# An antibody Fv against a Paenibacillus transcriptional activator domain

The binder covers two stretches of a Paenibacillus protein containing a bacterial transcriptional activator domain. Each runs from helix through loop to helix, one carrying histidines and a tyrosine, the other leucines and a lysine.

Target sequence: MTKAVNTYQRIVELHPYHEPGYLALMEFYNRLGELSFVQEQNEKLRSLLWQDLKLTPSPKVERWYANWKRLYT

Starting Fv: VH: EVQLVESGGGLVQPGGSLRLSCAASEFSSSSPLMSWVRQAPGKGLEWVSVIYGDRITNYADSVKGRFTISRDNSKNTLYLQMNSLRAEDTGVYYCARNDHEKFDYWGQGTLVTVSS VL: DIQMTQSPSSLSASVGDRVTITCQASQDISDFLNWYQQKPGKAPKLLIFDASTLVTGVPSRFSASGSGTDFTFTISSLQPEDIATYYCHQYGKYPQTFGQGTRLEIK

The predicted pose of the binder on its target:
Amino acid sequence: MTKAVNTYQRIVELHPYHEPGYLALMEFYNRLGELSFVQEQNEKLRSLLWQDLKLTPSPKVERWYANWKRLYT
Amino acid sequence: EVQLVESGGGLVQPGGSLRLSCAASEFSSSSPLMSWVRQAPGKGLEWVSVIYGDRITNYADSVKGRFTISRDNSKNTLYLQMNSLRAEDTGVYYCARNDHEKFDYWGQGTLVTVSS
Amino acid sequence: DIQMTQSPSSLSASVGDRVTITCQASQDISDFLNWYQQKPGKAPKLLIFDASTLVTGVPSRFSASGSGTDFTFTISSLQPEDIATYYCHQYGKYPQTFGQGTRLEIK
Repeated sequence: MTKAVNTYQRIVELHPYHEPGYLALMEFYNRLGELSFVQEQNEKLRSLLWQDLKLTPSPKVERWYANWKRLYT
Repeated sequence: EVQLVESGGGLVQPGGSLRLSCAASEFSSSSPLMSWVRQAPGKGLEWVSVIYGDRITNYADSVKGRFTISRDNSKNTLYLQMNSLRAEDTGVYYCARNDHEKFDYWGQGTLVTVSS
Repeated sequence: DIQMTQSPSSLSASVGDRVTITCQASQDISDFLNWYQQKPGKAPKLLIFDASTLVTGVPSRFSASGSGTDFTFTISSLQPEDIATYYCHQYGKYPQTFGQGTRLEIK
């Protein structure tokens, strides 16, 4: 794993409800070809927002993930 | 439509305390994120604090340790407890609904003046 | 913290003019940028979110674009009711921050 991955993971740990951090991490894993990690981060964000806040991710994040899934499935 | 009304502002000496309130017309599950944003006289906007749900909070560095955001869903009210006030805390304080980091509804603001 | 620099700080324009305001971020914020309008004595109002998406009900003369560090906000044909101060707001990096504002007046 690169220093960039550790930096993004740290940001998400410090700010677990900050959606731009998760999107940055998912985009980074996608560029690395780490497809299962992309799915894992999306599910982590969705679960955390729903469990704690009864929210779904923003339309921006949902659209990104839907488009990503379309390309790899 | 969400309506937000702030209150509790006033004149206070440095080192003093104030508690701001924000009454919401619809505060329940449809407004899980709320924020305070302030504006010094003649200056721009500054984010102050956010509450996620009823307990998870975050703060601008300039107010961390001095301000506490909280909410009481049974009263549809958001609070900002401000302690150890400084002259640079002077300004209009707005409460805002936070929709995925977009402030889509704002109150009219309440003025806080910190002066000797 | 991310510094957001707006240009110009103020401007005067005539009804019907095209007005352009820029906002520059000190670091890459992708397109996590919003635009607010604040009329004198009033609370801010969200006009545009995520760099380019217009809030429902906001007149189509308002538009915006940009990504990364450089963003623009445009009023295609200025109307008298557009007298306001305009703010950009980034939420791409924690903590979220606003530009210093651009005061727009009608000649």

Numbering is sequential along each chain, not by an antibody scheme. Every structure and outcome here is computed, and no binding has been measured. Each variant is compared with the template, the best design up to that point.

## Heavy-chain CDR-H1 and CDR-H3

With heavy-chain Ser31Asn, the binder likely ranks alongside the template in predicted binding. Neither side chain makes steady contact with the target from this CDR-H1 position, and the change is not kept.

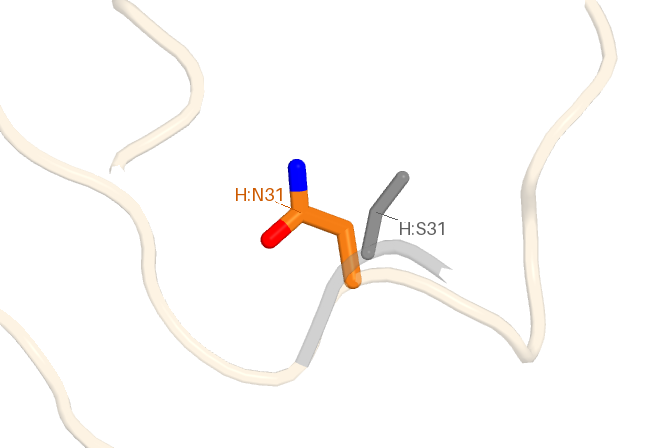
Heavy-chain Ser31Asn, with no target residue near enough to draw; close-ups show the old side chain gray, the new one orange and target residues blue. Each close-up shows one of several predicted models, with close polar atoms joined by dashes; a bond that most other predictions lack is treated as absent in the text.

Heavy-chain His100Leu seems to diminish predicted affinity sharply. In CDR-H3, histidine hydrogen-bonds to the backbone of target Thr56 and rests against target Ser58. With leucine, the binder cannot be placed reliably. Leucine has neither a flat ring nor polar side-chain atoms, and either loss could matter. Histidine stays.

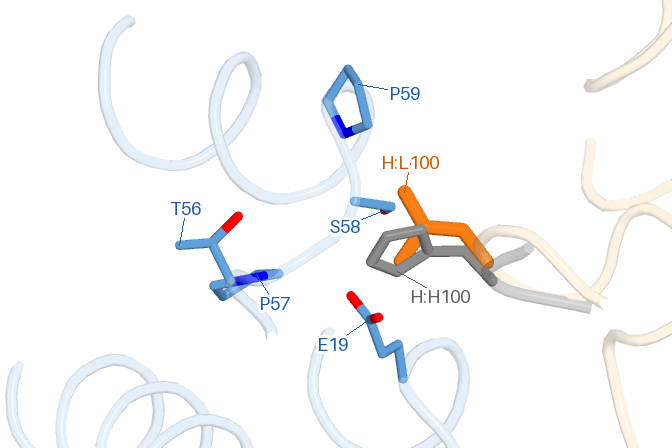
Heavy-chain His100Leu laid onto the earlier design's pose, with target Glu19, Thr56, Pro57, Ser58 and Pro59.

## CDR-L1 and target Lys60

With light-chain Asp31Ser installed, the Fv is predicted to be a roughly equivalent binder. Aspartate's salt bridge to target Lys60 becomes a hydrogen bond, suggesting that a small neutral partner can also satisfy the lysine. The template keeps aspartate.

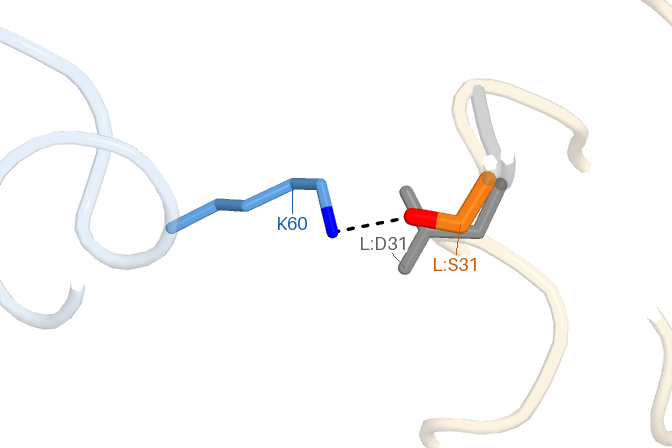
Light-chain Asp31Ser with target Lys60.

For light-chain Asp31Ile, modelled binding worsens greatly. The salt bridge to target Lys60 gives way to a complex with no dependable arrangement. A branched hydrocarbon offers nothing to a charged amine, which plausibly contributes, and the change is dropped.

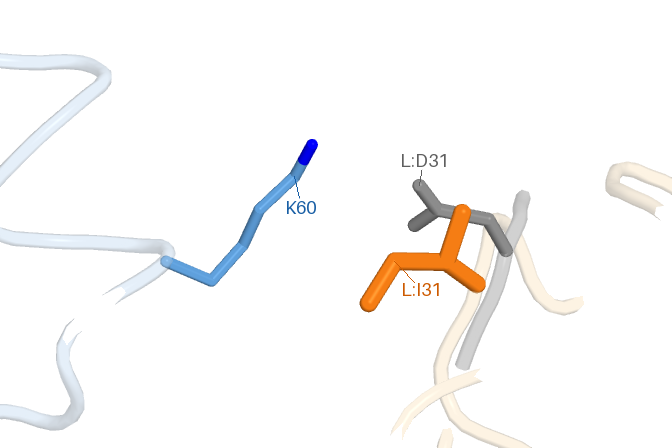
Light-chain Asp31Ile with target Lys60.

## Heavy-chain loops at target Leu53, Leu55 and Tyr17

Consider heavy-chain Leu33Ile, which is predicted to help binding. In CDR-H1, leucine only grazes target Leu53 and Leu55, whereas isoleucine packs against both. Moving the branch nearer the backbone apparently fits this hydrophobic pair better. Elsewhere, light-chain Lys93 gains a hydrogen bond to target Tyr8. This variant becomes the template.

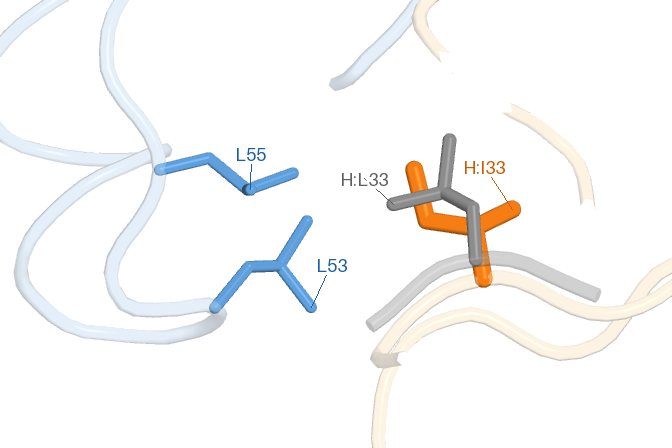
Heavy-chain Leu33Ile with target Leu53 and Leu55.

Introducing heavy-chain Pro32Val keeps predicted affinity about level. Proline now lies against both target Leu53 and Leu55. Valine retains only Leu53, and neighboring heavy-chain Ile33 loses its own contact with that leucine. A compact nonpolar substitute seems tolerable despite these losses, but proline stays.

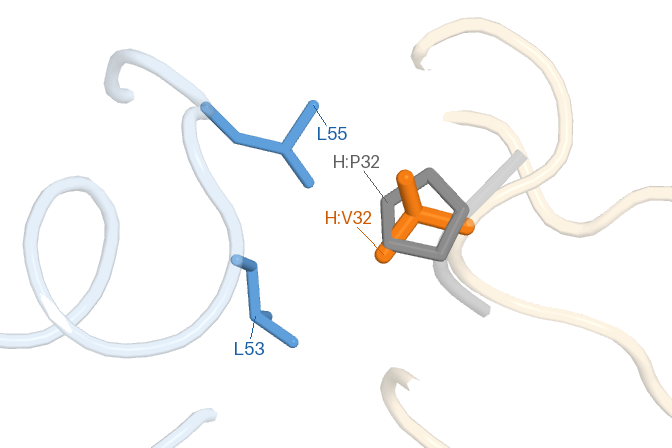
Heavy-chain Pro32Val with target Leu53 and Leu55.

With heavy-chain Ile56Tyr, the binder likely ranks above the template in predicted binding. Isoleucine in CDR-H2 touches only target Tyr17. Tyrosine keeps that contact, adds target Pro16 and hydrogen-bonds to the backbone of target Leu14. The longer reach of its ring and hydroxyl probably explains the gain, which comes even as light-chain Lys93 loses its bond to target Tyr8. The change joins Leu33Ile in the template.

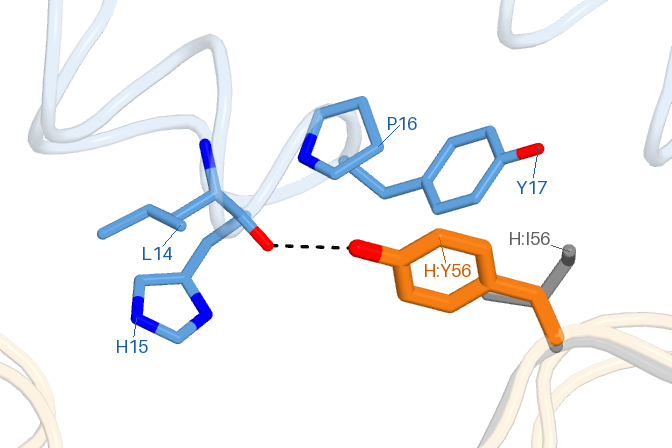
Heavy-chain Ile56Tyr with target Leu14, His15, Pro16 and Tyr17.

Heavy-chain Pro32Trp seems to diminish predicted affinity. Where proline meets target Leu53 and Leu55, tryptophan only brushes Leu53, and heavy-chain His100 loses a contact it makes with target Pro57 in the template. The indole may be too bulky to settle here, and it is not kept.

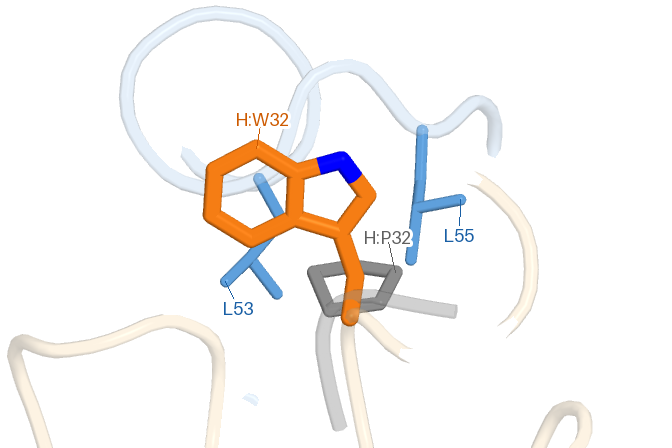
Heavy-chain Pro32Trp with target Leu53 and Leu55.

With heavy-chain Pro32Tyr installed, the Fv is expected to be a far inferior binder. Proline's packing on target Leu53 and Leu55 disappears, with no stable contact in its place. Large rings appear to fit poorly, though size alone cannot explain why tyrosine fares worse than tryptophan. Proline remains.

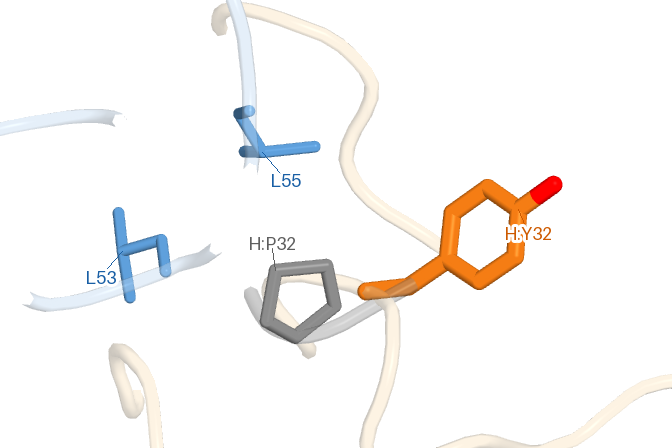
Heavy-chain Pro32Tyr with target Leu53 and Leu55.

## CDR-L3 beside target Pro20

For light-chain Gly92Ser, modelled binding holds. Both residues only skim target His18 and Pro20, so there seems to be room for a small side chain but little for it to do. Light-chain Tyr94 gains contact with target His18 without evident benefit, and glycine stays.

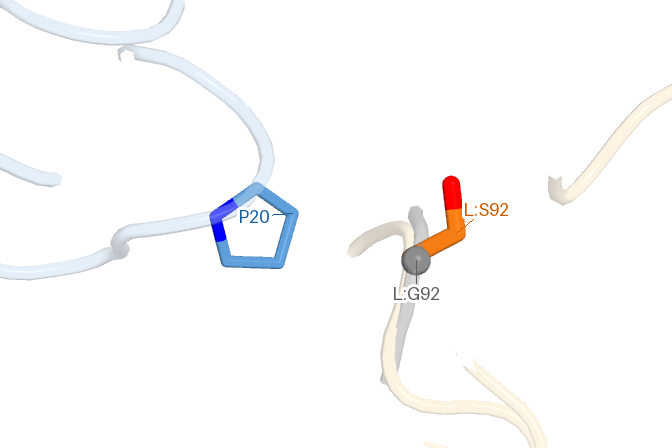
Light-chain Gly92Ser with target Pro20.

## CDR-H1 around target Leu55

Take heavy-chain Pro32Ala, which is predicted to hurt binding. Alanine holds neither of proline's contacts with target Leu53 and Leu55, presumably because a methyl group is too short. Together with valine and the aromatics, this points to a narrow preferred size. The change is dropped.

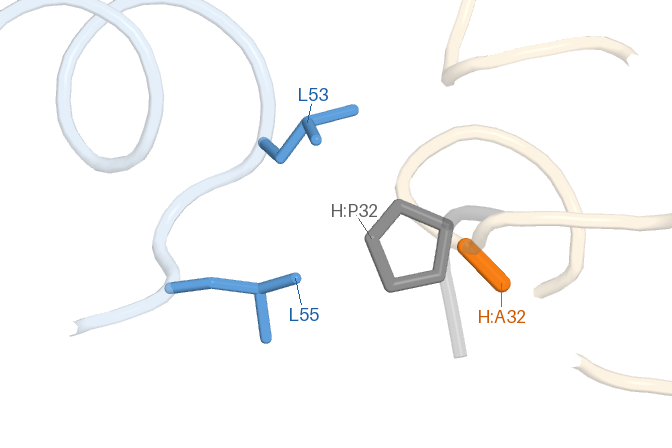
Heavy-chain Pro32Ala with target Leu53 and Leu55.

Introducing heavy-chain Ser30Thr leaves predicted affinity much as it is. Neither residue engages the target consistently, so the added methyl appears to have nothing to grip. The template is unchanged.

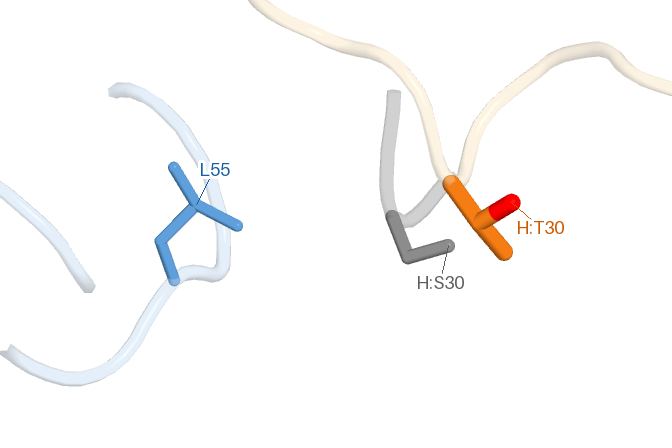
Heavy-chain Ser30Thr with target Leu55.

With heavy-chain Ile33Phe, the binder likely ranks far below the template in predicted binding. Phenylalanine packs against target Leu53 and Leu55 as isoleucine does, while heavy-chain His100 loses target Pro57. These contacts hardly account for so large a drop, although crowding by the ring is one possibility. Isoleucine stays.

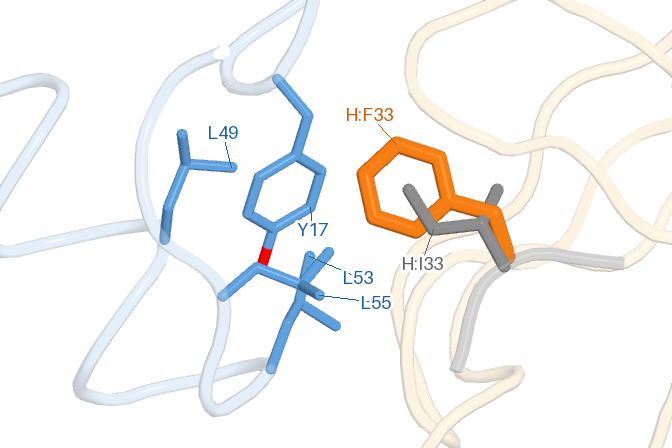
Heavy-chain Ile33Phe with target Tyr17, Leu49, Leu53 and Leu55.

## CDR-H3 and CDR-L1 along the target's Leu49 to Lys60 stretch

Heavy-chain His100Phe seems to enhance predicted affinity. Histidine's hydrogen bond to the backbone of target Thr56 goes, but phenylalanine keeps target Pro57 and Ser58 and also reaches target Glu19, Leu49 and Leu55. Given leucine's outcome here, a flat ring appears to matter more than either that bond or hydrophobicity alone.

The surrounding interface shifts too. Heavy-chain Arg55 gains contact with target Asp52, heavy-chain Tyr56 with target His15, and light-chain Tyr94 with target His18. Heavy-chain Ile33 loses target Leu53, and hydrogen bonds vanish from heavy-chain Tyr56 to the target Leu14 backbone and from heavy-chain Asn58 to target His15. This variant becomes the template.

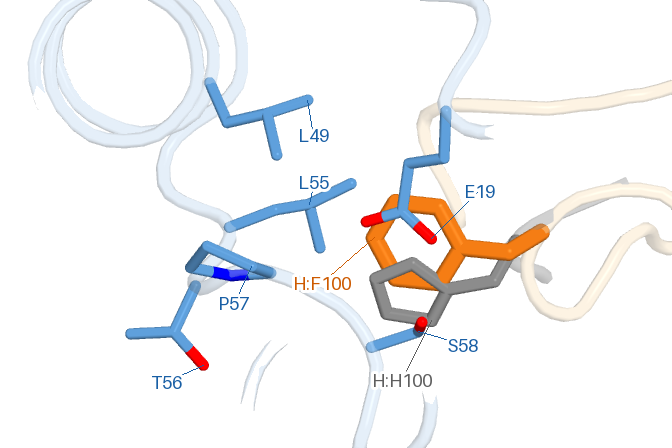
Heavy-chain His100Phe with target Glu19, Leu49, Leu55, Thr56, Pro57 and Ser58.

With light-chain Asp31Thr installed, the Fv is predicted to be an inferior binder. The salt bridge to target Lys60 becomes a hydrogen bond, as it does with serine, so contacts do not explain the difference. Threonine shares isoleucine's branching next to the backbone, which may be unwelcome here, although serine was tried on an earlier template. Aspartate stays.

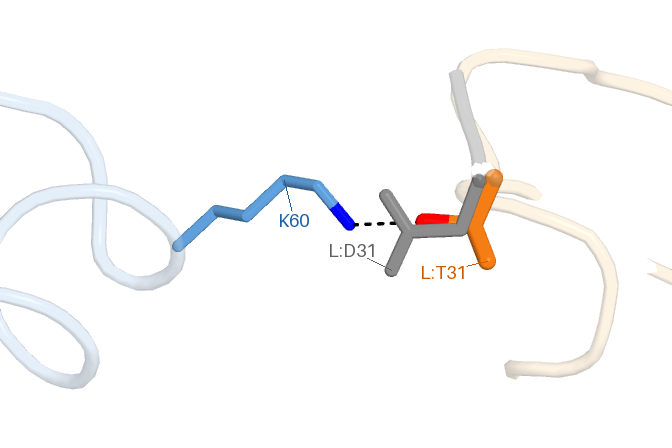
Light-chain Asp31Thr with target Lys60.

## The design and its interface

The best design carries heavy-chain Leu33Ile/Ile56Tyr/His100Phe. Its predicted binding is far better than that of the start, and its interface is modelled with confidence.

Final Fv: VH: EVQLVESGGGLVQPGGSLRLSCAASEFSSSSPIMSWVRQAPGKGLEWVSVIYGDRYTNYADSVKGRFTISRDNSKNTLYLQMNSLRAEDTGVYYCARNDFEKFDYWGQGTLVTVSS VL: DIQMTQSPSSLSASVGDRVTITCQASQDISDFLNWYQQKPGKAPKLLIFDASTLVTGVPSRFSASGSGTDFTFTISSLQPEDIATYYCHQYGKYPQTFGQGTRLEIK

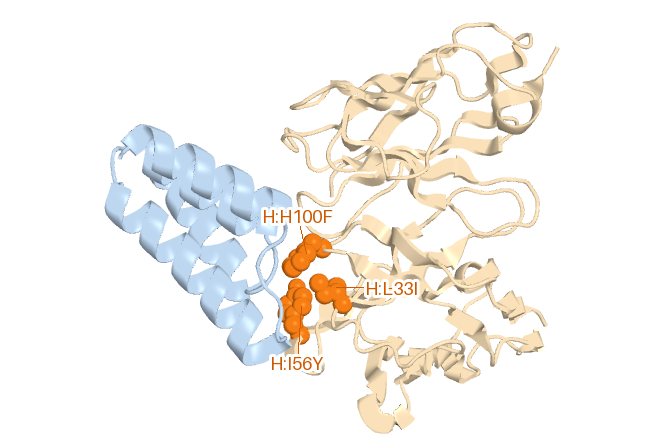
The whole final complex, with the target pale blue, the binder pale orange and side chains that differ from the start as orange spheres.

Around target Leu49, Leu53 and Leu55, the predictions favor closely fitted nonpolar side chains on the heavy chain: proline or valine at 32, isoleucine at 33 and phenylalanine at 100. At heavy-chain 56 they favor tyrosine, which in the final model covers target His15, Pro16 and Tyr17 and hydrogen-bonds to His15. Target Lys60 is best served by aspartate or serine at light-chain 31.

Several residues that were never varied also carry the modelled interface. Heavy-chain Tyr52 packs against target Tyr17 and Leu53, and heavy-chain Arg55 forms a salt bridge with target Asp52. Light-chain Phe32, Tyr91 and Tyr94 together cover target His15, His18, Pro20 and Leu23, while light-chain Phe32 and Asp50 rest against target Lys60.

Conservative changes at heavy-chain 30 and 31 and light-chain 92 make little predicted difference. The predictions argue against alanine, tyrosine or tryptophan at heavy-chain 32, phenylalanine at heavy-chain 33, leucine at heavy-chain 100, and isoleucine or threonine at light-chain 31.